Mutating a nanobody against a thioredoxin-like fold protein

The target is a thioredoxin-like fold domain-containing protein from Pseudomonadota: MNEKNGHTAPDALLLIATGCPHCPTVLTGASELVKQGKIGRLEVVNIVTHPEVAQALGVRGVPWLRLGPFELEGLRSPSELGQWAERAGTHTGMAEYFRELLDSGELAKVLAVVKRDFSQLDALLLLLADPETTLTVRIGIGAVLEEFAGSAELRQRVDALGKLTQSKDTHIRGDAAHFLALTRDARAVPYLKPLLNDLEPQVREIAQESLAALEGAASRA

The starting binder is a nanobody (VHH): QVQLVESGGGSVQAGGSLRLSCAASGNVRSIVRVGWFRQAPGKEREGVAALSVDDGTTYYADSVKGRFTVSLDNAKNTVYLQMNSLKPEDTALYYCAARGVYFLTGPLDEDNYRYWGQGTQVTVSA

This is the structural model for those sequences.
Amino acid sequence: MNEKNGHTAPDALLLIATGCPHCPTVLTGASELVKQGKIGRLEVVNIVTHPEVAQALGVRGVPWLRLGPFELEGLRSPSELGQWAERAGTHTGMAEYFRELLDSGELAKVLAVVKRDFSQLDALLLLLADPETTLTVRIGIGAVLEEFAGSAELRQRVDALGKLTQSKDTHIRGDAAHFLALTRDARAVPYLKPLLNDLEPQVREIAQESLAALEGAASRA
Amino acid sequence: QVQLVESGGGSVQAGGSLRLSCAASGNVRSIVRVGWFRQAPGKEREGVAALSVDDGTTYYADSVKGRFTVSLDNAKNTVYLQMNSLKPEDTALYYCAARGVYFLTGPLDEDNYRYWGQGTQVTVSA
Repeated sequence: MNEKNGHTAPDALLLIATGCPHCPTVLTGASELVKQGKIGRLEVVNIVTHPEVAQALGVRGVPWLRLGPFELEGLRSPSELGQWAERAGTHTGMAEYFRELLDSGELAKVLAVVKRDFSQLDALLLLLADPETTLTVRIGIGAVLEEFAGSAELRQRVDALGKLTQSKDTHIRGDAAHFLALTRDARAVPYLKPLLNDLEPQVREIAQESLAALEGAASRA
Repeated sequence: QVQLVESGGGSVQAGGSLRLSCAASGNVRSIVRVGWFRQAPGKEREGVAALSVDDGTTYYADSVKGRFTVSLDNAKNTVYLQMNSLKPEDTALYYCAARGVYFLTGPLDEDNYRYWGQGTQVTVSA
């Protein structure tokens, strides 16, 4: 496979039930994506006749669709399903999935995905860099990153976090300053020092705390 | 994204009636079920009534059967809870909740609901 378009369409598992009002729409949309080659394999299970499948997956309601790495529930238009199929296999697509999960309070699911594939930390960093990311989502990202404090995976991203300290958005600069301390890496220090002169008092405070935390960790080493 | 707003709470004497309203906004066409829940002081939140939007099927807790009626006004995207023959034990904060998926069991199980209103207080004096 050269530079020609040799990418693999995601596979899907769709759970439906007899009497489910939105299941026909999602089934039709997913089937159309198979016909277009945007979904490779589509498995459809009726959970009235096979309740054990829903139980094994912890699924309580339908339509429920696993589309590549994404677990989607409820009514989705054919256009929305197509967008999710295109999102499969990209960090931009995973960032949108994480946004949806964090908005609905599903922190544990985000953490499980990142623990299974550490490269998905980059999807979280995409959300951090977005000024439109809500406070609820930012708090959730922070909770996930705390689980990786001092890890090699987070240290590999010290420069990406460092670039965020130059954001025009005060909340992004403050978050970046805080998360730089979580790296427990001396390479964070040059990014934090300019923030001691930041225009916003809260950013200056976070930078001071983060520098102190990094110095304390180095002293104990 | 679905937003729910309850109204119609208040104080009433035992034997009285109140009608609660739950106005839905946002992606209202995705809603499959609406439920009413209540939480009395010092108690766990409990399911009171529920309605399936597509066929109008209703569900009631035993403690309210025959006294409470849930109904839907599709034109206004509003679900109502008519509460008759109220008792002091009906005193609680009442919540409207909704879900955009179909679930086979547990129409009064709060774990099946995703979107929640802020609640409206109902107080029934002896």

The site consists mostly of target loops. The binder's CDR1 and CDR2 meet target P21 and H22, while CDR3 reaches across the A17 to P21 loop, V48, the R60 to V62 stretch and the strand residue E73. Residues are numbered sequentially along each chain, not by an antibody scheme.

All structures and binding outcomes here are computed, and none comes from a measurement. Each round mutates the baseline, meaning the best design so far, and is compared with it.

Round 1. The mutations I31N, F103A and N112Q are together computed to be strongly unfavorable. In the baseline, I31 grazes target H22, F103 lightly touches target R60 and G61, and N112 hydrogen-bonds to R60. The variant cannot be placed reliably, so its contacts are unknown. Removing a ring or lengthening a hydrogen-bonding side chain could loosen the fit around R60, but the three effects cannot be separated.

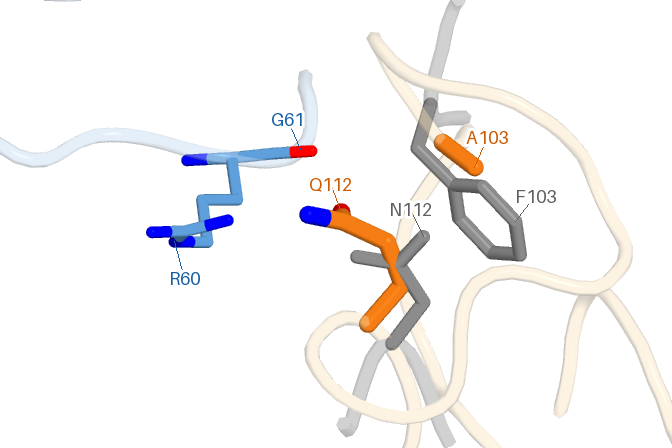
N112Q and F103A beside target R60 and G61, with old side chains in gray, new ones in orange and target residues in blue. Throughout, dashed lines are the polar contacts of just the one model drawn; the text counts only contacts that most of the models share.

Round 2. Combining S30Y, Y102K and F103W is predicted to be very harmful. S30 makes a backbone hydrogen bond to target H22. Y102 lies against target A17, G19, C20, P21 and V62, and its backbone hydrogen-bonds to that of V62. No dependable binding mode emerges for the variant. A charged lysine seems ill suited to this uncharged patch, though the added bulk at 30 and 103 may also matter.

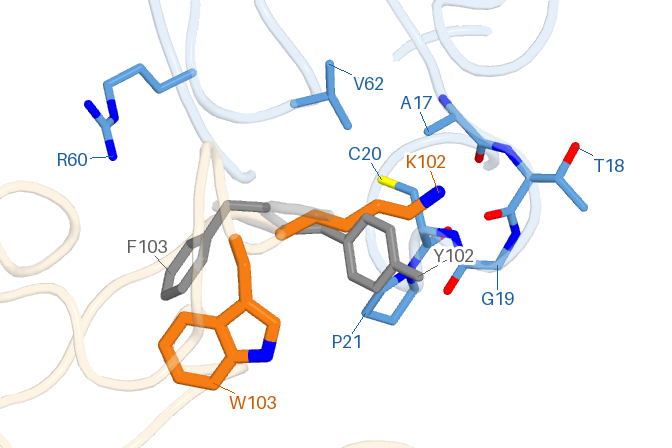
Y102K and F103W, overlaid on the baseline pose, with target A17 to P21, R60 and V62.

Round 3. With S30G, V101P and N112T, the design is far inferior by the score. V101 normally rests on target G61, V62 and E73, but the new arrangement is too uncertain to read. Proline could distort the backbone beside binder Y102, glycine could loosen CDR1, and threonine may fall short of target R60.

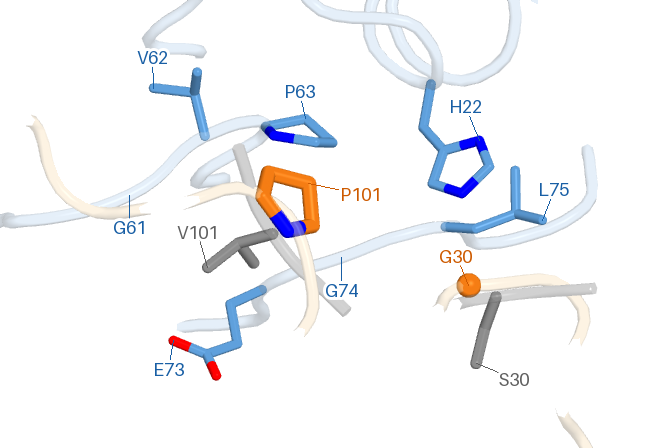
V101P and S30G, overlaid on the baseline pose, with target H22, G61 to P63 and E73 to L75.

Round 4. V32L, D54E and Y102V are jointly predicted to be highly deleterious. L32 still meets target P21 and H22, and E54 still meets P21. V102 keeps the backbone bond to target V62, but its packing shrinks to target C20 alone. Elsewhere, binder L104 leaves target V48 to pack and pair backbones with target R60, and binder R99 adds packing on target E73. The missing ring is a likely cost, which the new contacts apparently do not repay.

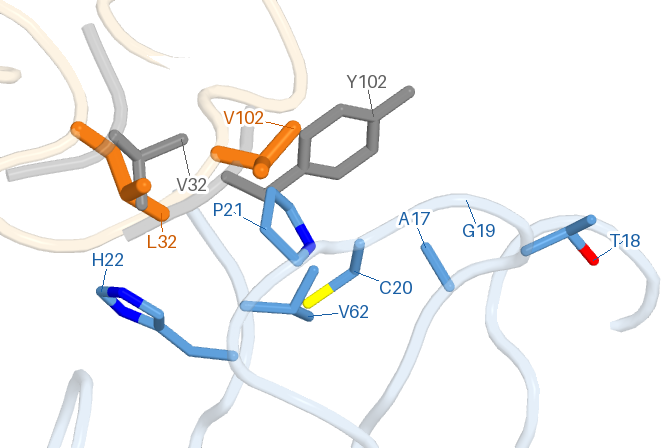
Y102V and V32L with target A17 to H22 and V62.

Round 5. The set V32Q, L104A and N112W is computed to be very unfavorable. It puts a polar amide where valine meets target P21 and H22, trims the leucine that touches target V48, and replaces the hydrogen-bond partner of target R60 with a bulky ring. Any of these could hurt, and there is no trustworthy model of the complex to tell them apart.

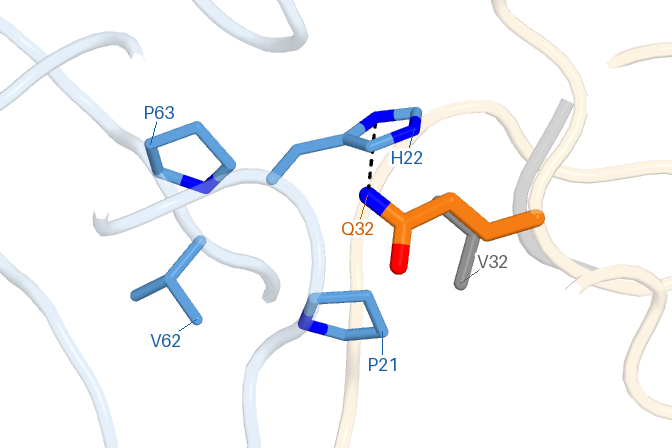
V32Q with target P21, H22, V62 and P63.

Round 6. F103Y alone is predicted to be harmful. Tyrosine settles against target R60 and G61, which phenylalanine only brushes. However, binder S30 loses its bond to target H22, V32 its contact with target P21, and R99 its salt bridge to target E73. The closer local fit appears to come at the expense of other parts of the interface.

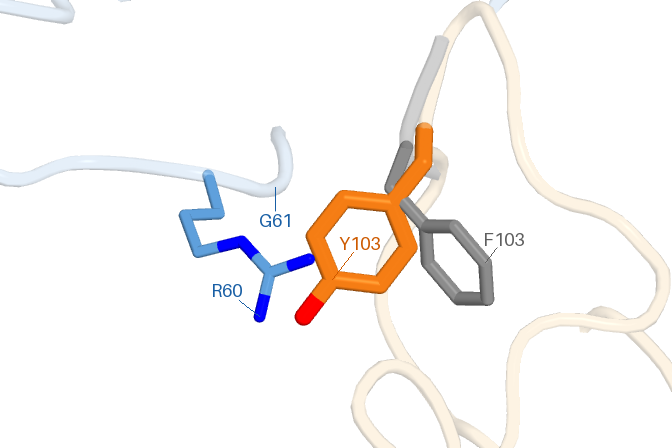
F103Y with target R60 and G61.

Round 7. The single mutation Y102Q is far inferior by the score. The tyrosine's broad contact with the loop around target C20 gives way to a complex with no reliable geometry. Glutamine can form hydrogen bonds but has no large flat face, which suggests that polarity cannot stand in for the ring.

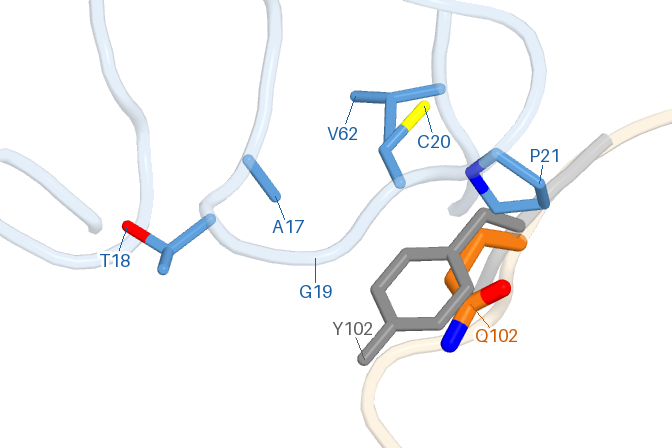
Y102Q with target A17 to P21 and V62.

Round 8. Y102A is predicted to be strongly deleterious. Alanine could in principle keep the backbone bond to target V62, yet the variant finds no convincing placement. The side chain's packing on target A17, G19, C20 and P21 probably helps hold CDR3 in position.

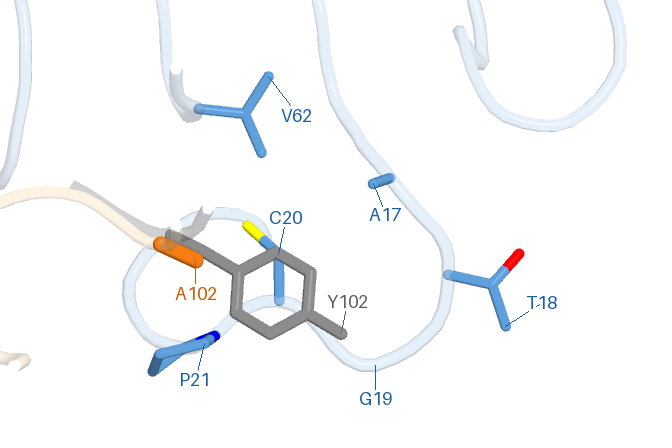
Y102A with target A17 to P21 and V62.

Round 9. Together, V32I, R99Y and L104I are computed to be highly unfavorable, and the starting design remains the baseline. R99Y removes the charge that pairs with target E73, while the isoleucines reshape the side chains facing target P21, H22 and V48. The variant's contacts cannot be assigned, so the cause stays open.

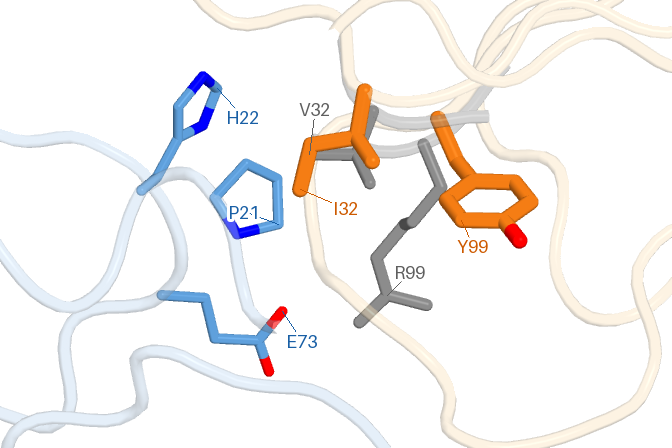
V32I and R99Y with target P21, H22 and E73.

Round 10. R99T is predicted to be beneficial, and it is carried into the baseline. Arginine forms a salt bridge with target E73, whereas threonine has no consistent contact with the target. Binder V101 also stops touching target V62. These losses do not explain the gain, but they show that the prediction does not depend on this salt bridge.

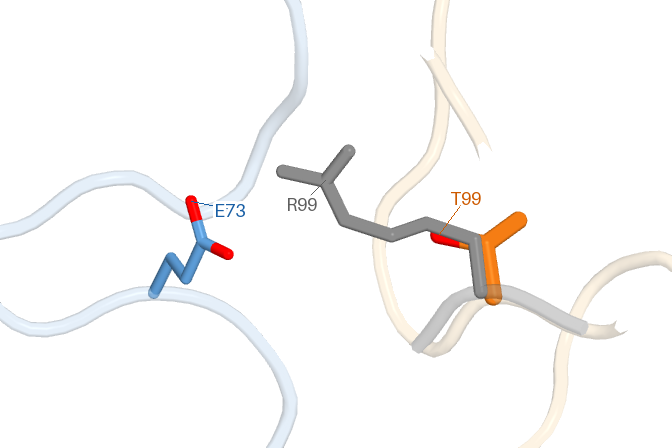
R99T with target E73.

Round 11. On the T99 baseline, Y102N is predicted to be very harmful. Tyrosine spans the target's C20 loop and V62, while the asparagine variant has no well-defined position on the target. As with glutamine and alanine, the likely reason is the loss of a broad packing surface.

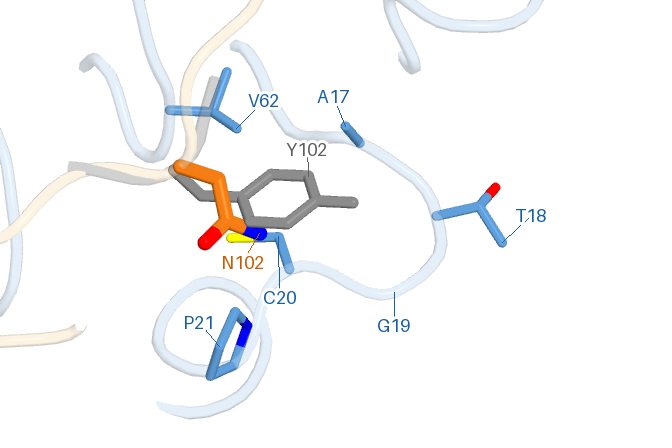
Y102N with target A17 to P21 and V62.

Round 12. A design carrying D54H, V101L and F103Y is superior by the score, and all three mutations join the baseline. H54 keeps the contact with target P21, L101 keeps those with target G61 and E73, and Y103 turns a glancing touch on target R60 and G61 into packing. Binder L104 gains target I47, while binder R114 loses its salt bridge to E73. Fuller packing may outweigh that lost charge pair, although no single mutation can be credited. F103Y alone is predicted to be harmful in round 6, so either its effect depends on context or its companions compensate for it.

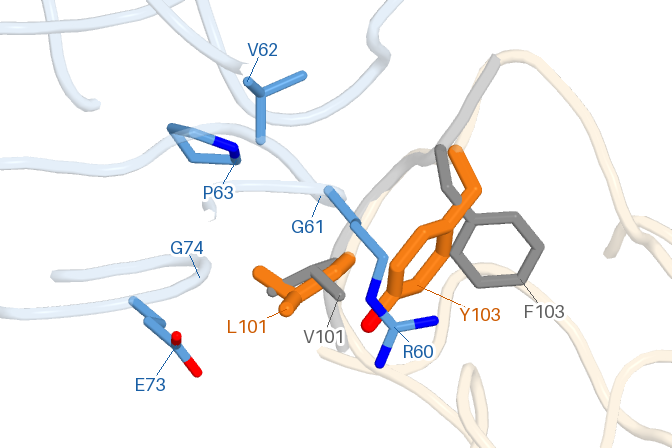
V101L and F103Y with target R60 to P63, E73 and G74.

Round 13. Introducing I31V, Y103K and D111R is computed to be strongly unfavorable. V31 grazes target H22 just as isoleucine does. K103 retains packing on target R60 and G61 and adds a hydrogen bond to the R60 backbone. However, both K103 and R111 bring positive charge close to that arginine, which the acidic D111 only skims in the baseline. Repulsion is a plausible explanation, though neither mutation is tested alone.

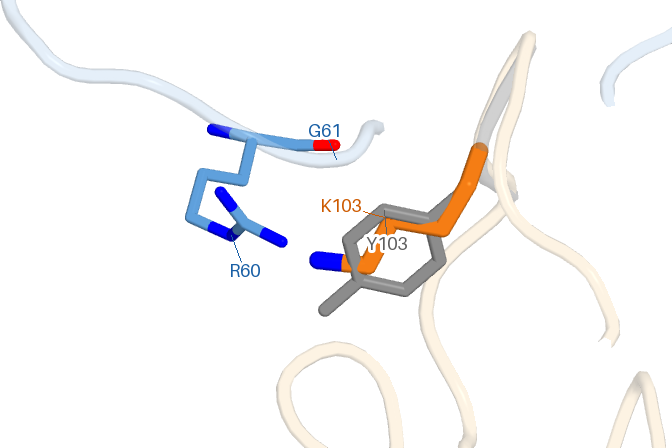
Y103K with target R60 and G61.

Round 14. S30H, V32M and Y103F give a design that is far inferior by the score. H30 trades the backbone bond to target H22 for packing on target L75. M32 still meets target P21 and H22, F103 still lies against target R60 and G61, and binder R114 regains its salt bridge to target E73. The lost H22 bond may contribute, but the contacts do not clearly account for so large a drop.

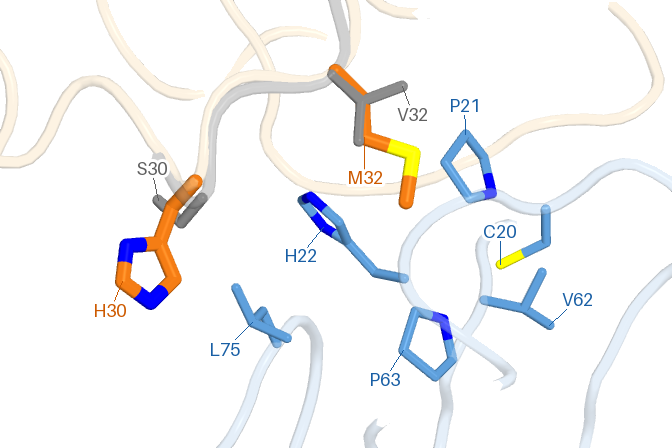
V32M and S30H with target C20 to H22, V62, P63 and L75.

The best design overall comes from round 12 and differs from the start by D54H, R99T, V101L and F103Y. It is far superior to the start by the score, and its interface is predicted with moderate confidence.

Final sequence: QVQLVESGGGSVQAGGSLRLSCAASGNVRSIVRVGWFRQAPGKEREGVAALSVHDGTTYYADSVKGRFTVSLDNAKNTVYLQMNSLKPEDTALYYCAATGLYYLTGPLDEDNYRYWGQGTQVTVSA

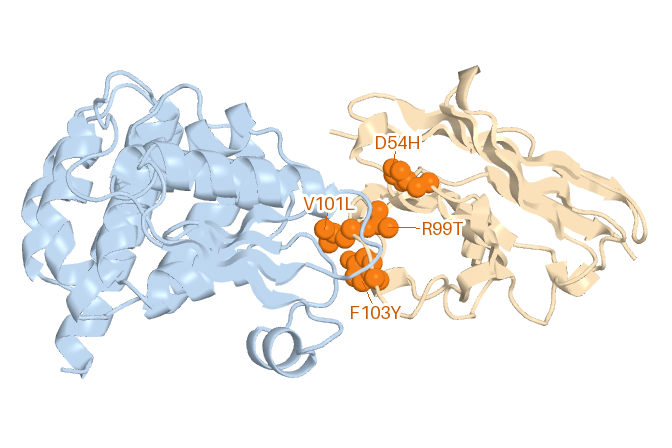
The whole final complex, with the target in pale blue, the binder in pale orange and the side chains that differ from the start as orange spheres.

The predictions favor a binder built around Y102, whose side chain covers target A17, G19, C20 and P21 while its backbone pairs with target V62. Glutamine, alanine and asparagine there are each predicted to be very harmful, and other aromatic residues are untested. Around it, the favored CDR3 offers uncharged packing side chains: L101 on target G61 and E73, Y103 on target R60 and G61, and L104 on target I47 and V48. L101 and Y103 are supported only as a set with H54, which meets target P21.

The favored binder also keeps S30 with its backbone bond to target H22, a compact hydrophobic V32 on target P21 and H22, and the N112 amide bonded to target R60, although none of these positions is varied alone. Salt bridges to target E73 appear dispensable, and threonine is preferred to arginine at binder position 99. The predictions argue against removing the ring at 102, against adding positive charge near target R60, and against gaining one contact at the cost of others across the site.